User: The target is a DUF2917 family protein from Rhodobacterales.

Target sequence: MPQDPFRNHATSLHGPASSLEIVVPDDDTDLPRIPRALCVGESGWVSVVTASGETGDVFIAAGVPFPLRVRRVRASGTTATGLRGLL

Starting binder: SSFLDLFESSSFRLDFAAFRAQIQQAKKLSGAEEAKEIIENNAKFFRKQVEEDNPEYVEDFDEFIAES

In silico complex, binder last:
């Protein structure tokens, strides 16, 4: 890991900009990190396992974060697209 | 007073504002009956944050959802 770009004012660690992570729905794999919220590019249902282990579906409208901590987004049951996690 | 007046400057207020915006979008995207079902379903998940962070307002939250 280069020390200067990622330790000082590097873009990925810089300032107030929220961190975004691409979410690829997967029935069998937990997310690498639990985000604070989910965003979608196209409105729809998102099938989730929450940080506490609860399963269910939530409807998420595009353009507004949904404040839910999830550990997995399942492909089966997810109709929304363009999913991102806010960190 | 409204549920919103209970949370002046907390991180919960920002999350609640996002959740309220999701409610408004559901009403715009769906008919009234479908939007109500979406709101009640989604509120179950946000309610856990109310229970964890601001348990004294759980009943007020439930009233807010019922009136939504």

All structures and effects on binding here are computed predictions, not measurements. What do the binder mutations Q22M and F45S do together?

Advisor: Predicted binding is greatly reduced, and no reliable complex emerges. In helix 2, Gln22 lies against the target's Ile60, Ala61, Val64 and Phe66 and hydrogen-bonds to the backbone of Ala61 and Val64. In helix 3, Phe45 covers the target's Thr50, Gly56, Val58 and Leu68. Methionine lacks the amide and serine the ring, so either could be responsible.

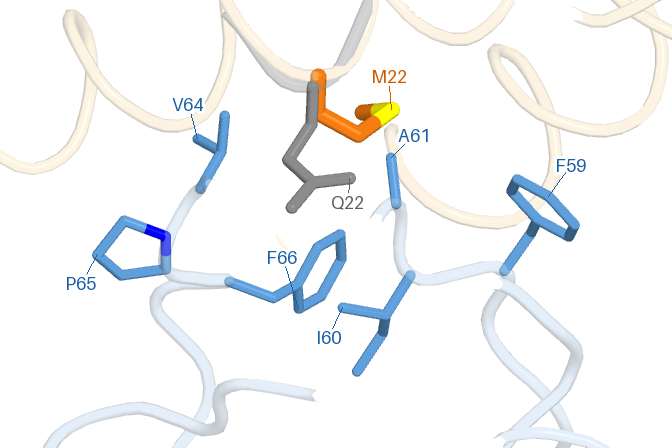
Q22M overlaid on the parent pose near target Ala61, Val64 and Phe66, with the old side chain gray, the new one orange and target residues blue. In every panel, a dashed line is a polar contact in that particular model; a bond that most other predictions lack is treated as absent in the text.

User: What about N42L?

Advisor: It sharply reduces predicted binding. Leucine keeps this helix 3 position's contacts with target Val58 and Phe66, but loses asparagine's hydrogen bond to the Phe59 backbone. Binder Leu29 also leaves Phe59. That backbone probably needs a polar partner.

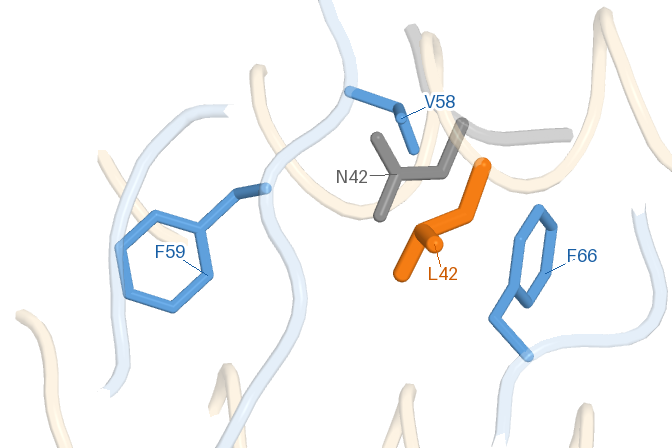
N42L beside target Val58, Phe59 and Phe66.

User: And Q22V with I38D?

Advisor: Predicted binding is much reduced, with no dependable pose. Valine cannot make Gln22's hydrogen bonds, while aspartate puts a charge where Ile38, in helix 3, meets the target's aromatic Trp45 and Phe59. Both are plausible causes.

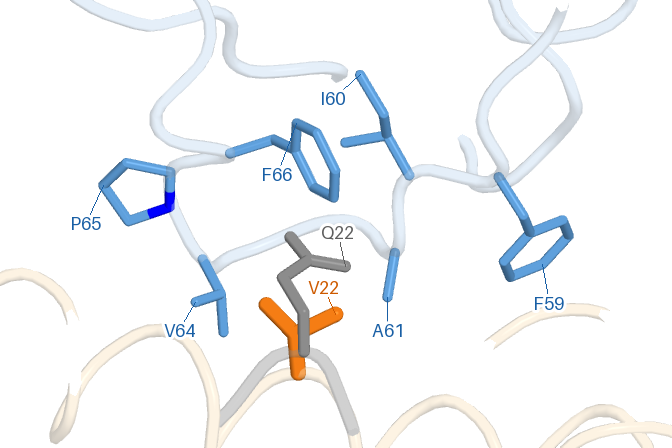
Q22V overlaid on the parent pose near target Ala61, Val64 and Phe66.

User: How does A18L fare?

Advisor: Predicted binding is greatly improved, and this becomes the parent sequence. Ala18, in helix 2, only grazes target Val64, Pro65 and Pro67, whereas leucine rests against both prolines, probably burying more nonpolar surface. Binder Gln49 also gains a hydrogen bond to the Pro67 backbone and contact with Leu68, and Phe45 trades target Thr50 for Thr55.

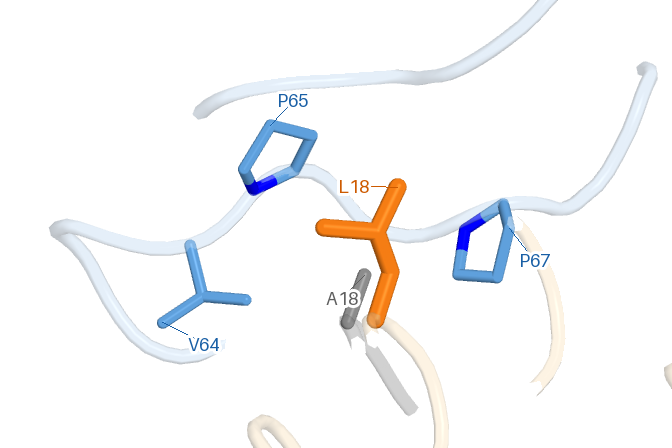
A18L beside target Val64, Pro65 and Pro67.

User: What happens with Q22L?

Advisor: Predicted binding is heavily reduced, and the binder's placement becomes uncertain. Leucine is about glutamine's size but cannot hydrogen-bond to the target backbone at Ala61 and Val64, suggesting that bulk alone is insufficient here.

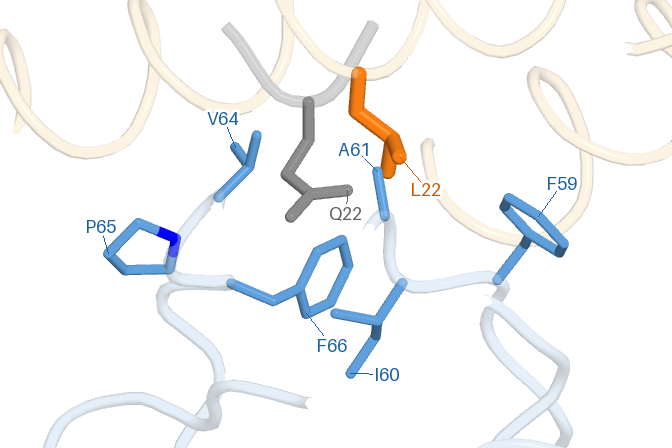
Q22L near target Ile60, Ala61, Val64 and Phe66.

User: The next step combines L29A and N41H.

Advisor: The pair reduces predicted binding considerably. Shortening Leu29, in helix 2, removes its contact with target Phe59. In helix 3, His41 keeps asparagine's contact with target Trp45 and hydrogen bond to the Asp57 backbone, and adds a bond to Asp57 itself. Binder Phe45 and Gln49 leave target Leu68, however. The lost nonpolar contacts may matter most, but neither mutation is isolated.

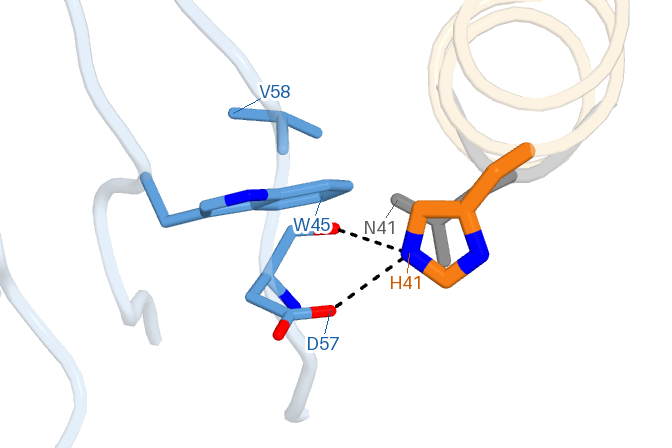
N41H beside target Trp45, Asp57 and Val58.

User: What does Q49E do?

Advisor: Predicted binding is strongly reduced. Gln49, in helix 3, lies along target Leu68 and Arg69 and hydrogen-bonds to the backbone of Pro67 and Arg69. Glutamate holds no lasting contact, and binder Asp53 loses its salt bridge to Arg69. Despite the nearby positive charge, this site seems to need the amide's hydrogen-bond donor.

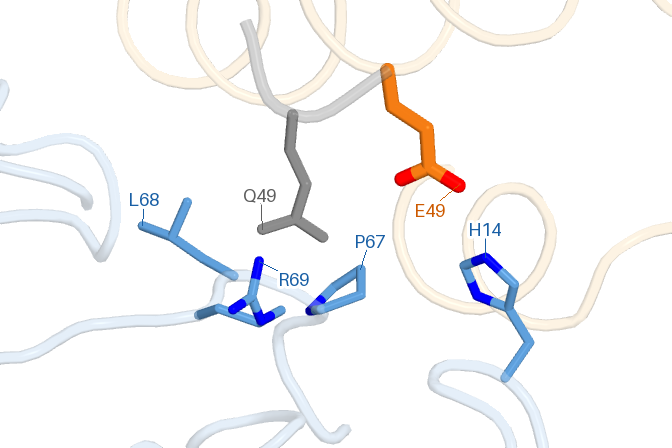
Q49E near target Pro67, Leu68 and Arg69.

User: And L29F with Q49I?

Advisor: Again, predicted binding is greatly reduced. Phe29 fails to keep leucine's contact with target Phe59. Ile49 merely brushes Pro67, without glutamine's hydrogen bonds, and the Asp53 salt bridge disappears. Added hydrophobicity apparently does not make up for fit, though either mutation could dominate.

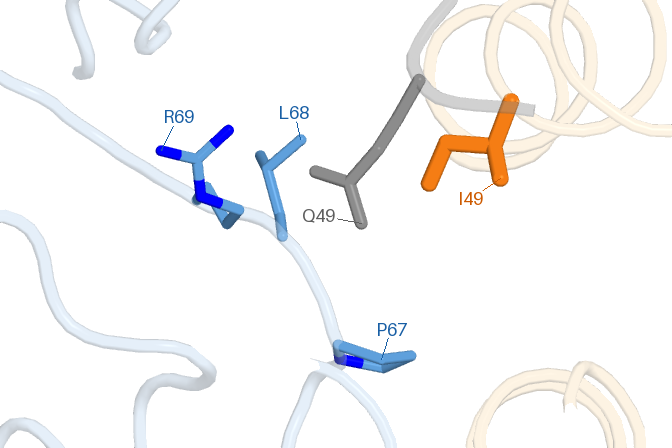
Q49I near target Pro67, Leu68 and Arg69.

User: What about A21I?

Advisor: It reduces predicted binding markedly. Both residues touch target Val64 from helix 2, so the contacts do not explain this. A branched side chain may be too bulky here.

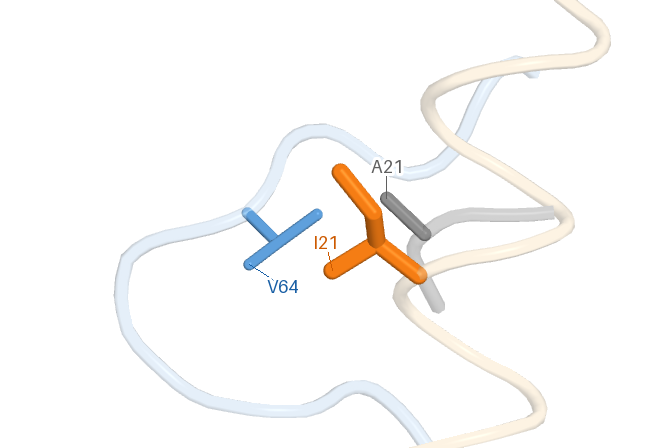
A21I beside target Val64.

User: How do L18H and Q49N fare?

Advisor: Predicted binding is reduced. His18 touches target Val64 and Pro65 but gives up Pro67. The shorter Asn49 still bonds to the Pro67 backbone but no longer reaches Leu68 or Arg69, and Asp53 loses its salt bridge. The retained amide may explain why this costs less than the other changes at 49.

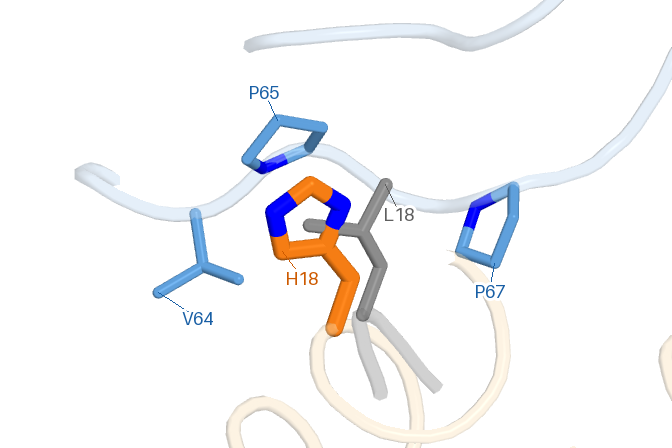
L18H beside target Val64, Pro65 and Pro67.

User: And L29Q?

Advisor: Predicted binding is severely reduced, leaving no trustworthy pose. A polar amide replaces the leucine against target Phe59. Since alanine and phenylalanine also lose that contact, both shape and nonpolar character probably count.

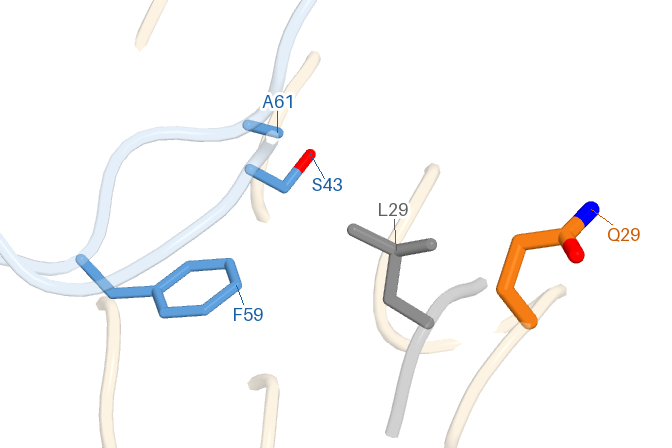
L29Q overlaid on the parent pose near target Ser43, Phe59 and Ala61.

User: What does L18I do?

Advisor: It brings a large reduction in predicted binding. Isoleucine touches target Pro65 and Pro67 just as leucine does, so the contacts give no reason. Branching closer to the backbone may suit the helix or the prolines less well.

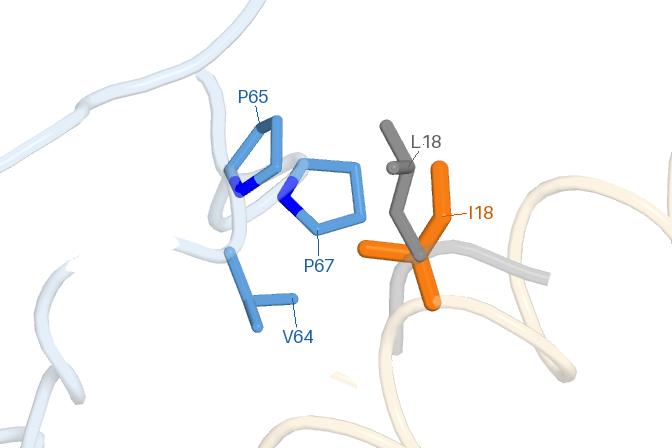
L18I beside target Val64, Pro65 and Pro67.

User: What if L18I is paired with F45S?

Advisor: Predicted binding is far reduced from the parent sequence, with no reliable pose. Serine is too small to replace Phe45 across target Glu54, Thr55, Gly56, Val58 and Leu68. L18I alone retains a pose, which suggests that the ring helps seat the binder.

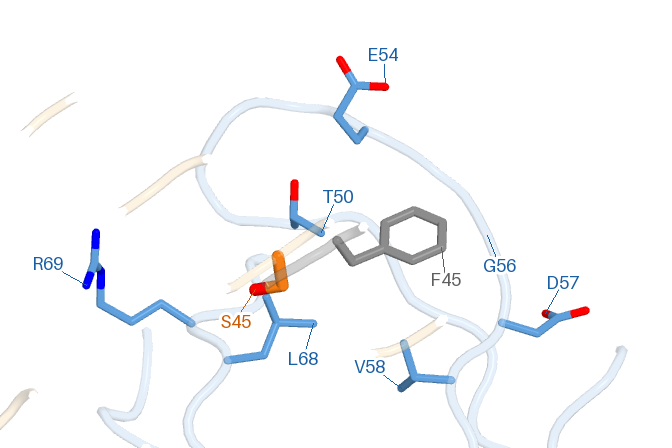
F45S overlaid on the parent pose near target Glu54, Gly56, Val58 and Leu68.

User: And D53E?

Advisor: Predicted binding is reduced. Asp53, in helix 3, forms a salt bridge with target Arg69, while glutamate finds no stable partner. The charge is the same, so the extra length probably misplaces it.

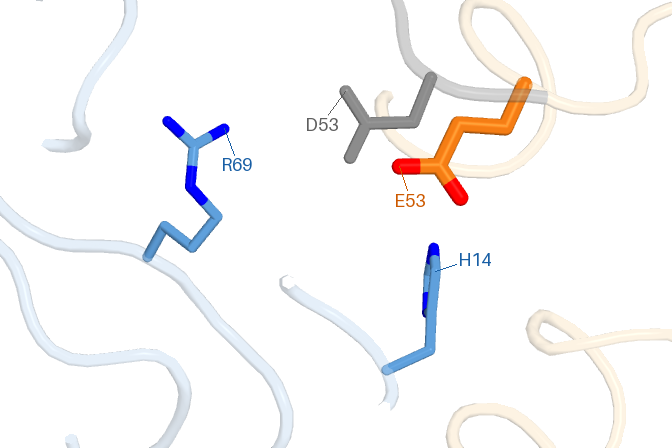
D53E near target His14 and Arg69.

User: How about L18M with Q25V?

Advisor: Together they reduce predicted binding. Met18 still meets target Pro65 and Pro67, and Val25, also in helix 2, meets Ala61 as glutamine does. The contacts reveal neither the cause nor which mutation is responsible.

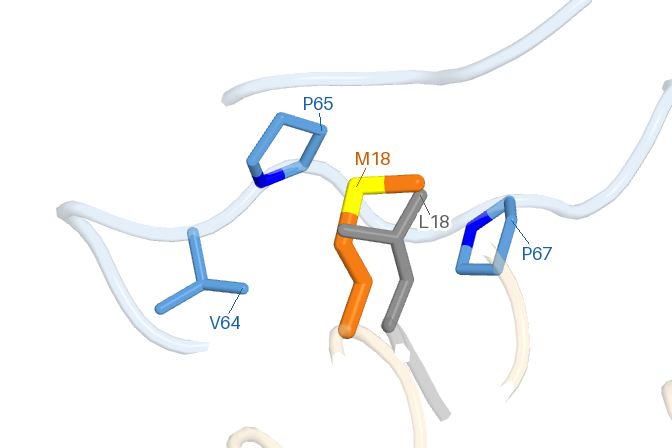
L18M beside target Val64, Pro65 and Pro67.

User: What do Q22R and F46L do?

Advisor: Predicted binding is drastically reduced, and the complex is unresolved. Arginine can donate hydrogen bonds but is longer than Gln22 and charged. Leucine removes the helix 3 ring that rests on target Pro67. Either change could disturb the fit.

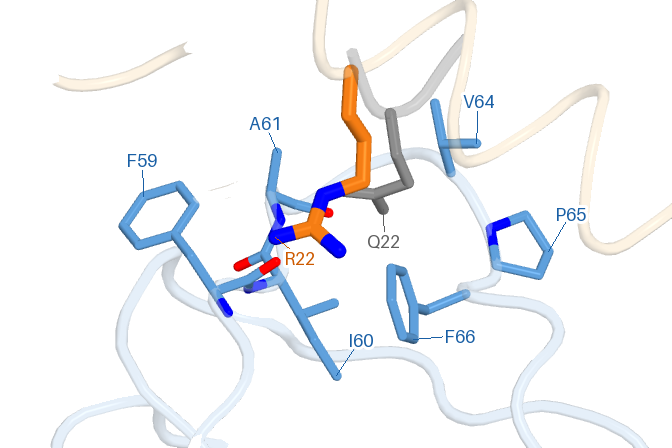
Q22R overlaid on the parent pose near target Ala61, Val64 and Phe66.

User: And E52L with D53Q?

Advisor: There is a steep reduction in predicted binding, with no credible pose. Binder Glu52, in helix 3, only skims target Ser52, while Gln53 lacks the charge that pairs with Arg69. Losing that salt bridge may contribute, but the effects cannot be separated.

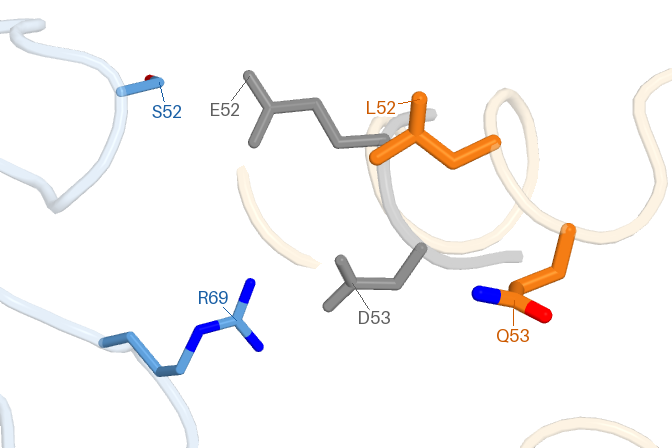
D53Q and E52L overlaid on the parent pose near target Ser52 and Arg69.

User: What about A26I with S30F?

Advisor: Predicted binding is improved, and both mutations enter the parent sequence. Neither Ala26, in helix 2, nor Ser30, in the following loop, makes lasting contact with the target. Ile26 and Phe30 both reach its Phe59, joining Leu29 and Ile38 and probably burying the ring more fully. Their separate contributions are unknown.

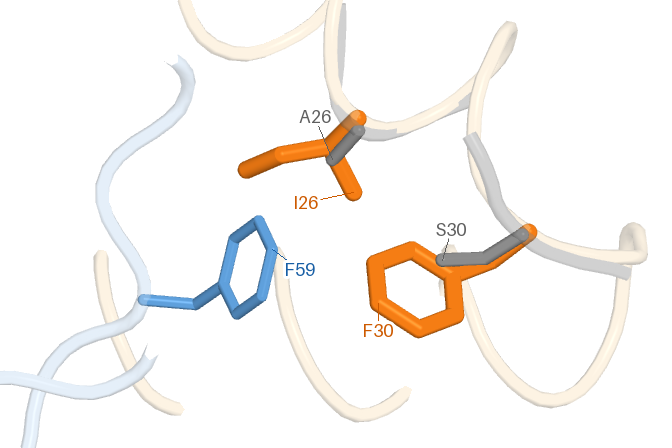
A26I and S30F beside target Phe59.

User: Which design comes out best?

Advisor: The one carrying A18L, A26I and S30F. Its interface is confidently modelled, and predicted binding is greatly improved over the start.

Final binder: SSFLDLFESSSFRLDFALFRAQIQQIKKLFGAEEAKEIIENNAKFFRKQVEEDNPEYVEDFDEFIAES

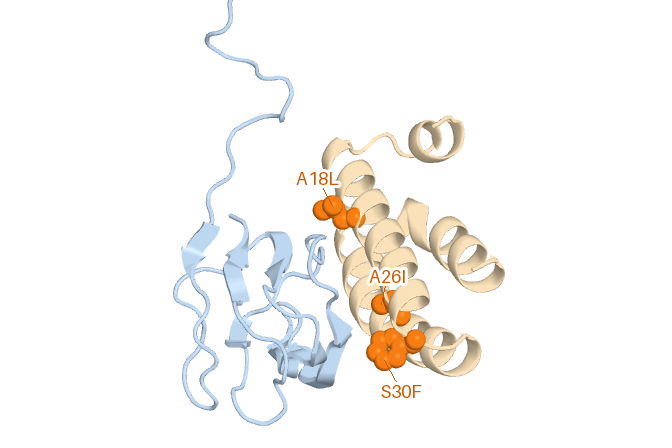
The final complex, with the target pale blue, the binder pale orange and side chains that differ from the start as orange spheres.

User: What does this target want from a binder?

Advisor: The predictions favor nonpolar side chains fitted to its exposed rings: Leu18 against the target's Pro65 and Pro67, and Ile26, Leu29, Phe30 and Ile38 around its Phe59. Binder Phe45 covers the patch around target Val58 and Leu68, while Phe19 and Phe46 meet Phe66 and Pro67, respectively.

They also favor amides facing the target's backbone, namely Gln22 at Ala61 and Val64, Asn42 at Phe59, and Gln49 at Pro67 and Arg69. The short, acidic Asp53 suits the Arg69 side chain, and a small residue at 21 suits Val64.

They disfavor replacing those amides with nonpolar or charged groups, shrinking Phe45, making Leu29 polar, lengthening Asp53 or placing isoleucine at 18 or 21. The predicted gains come from enlarging small residues that make little target contact while keeping the backbone hydrogen bonds intact.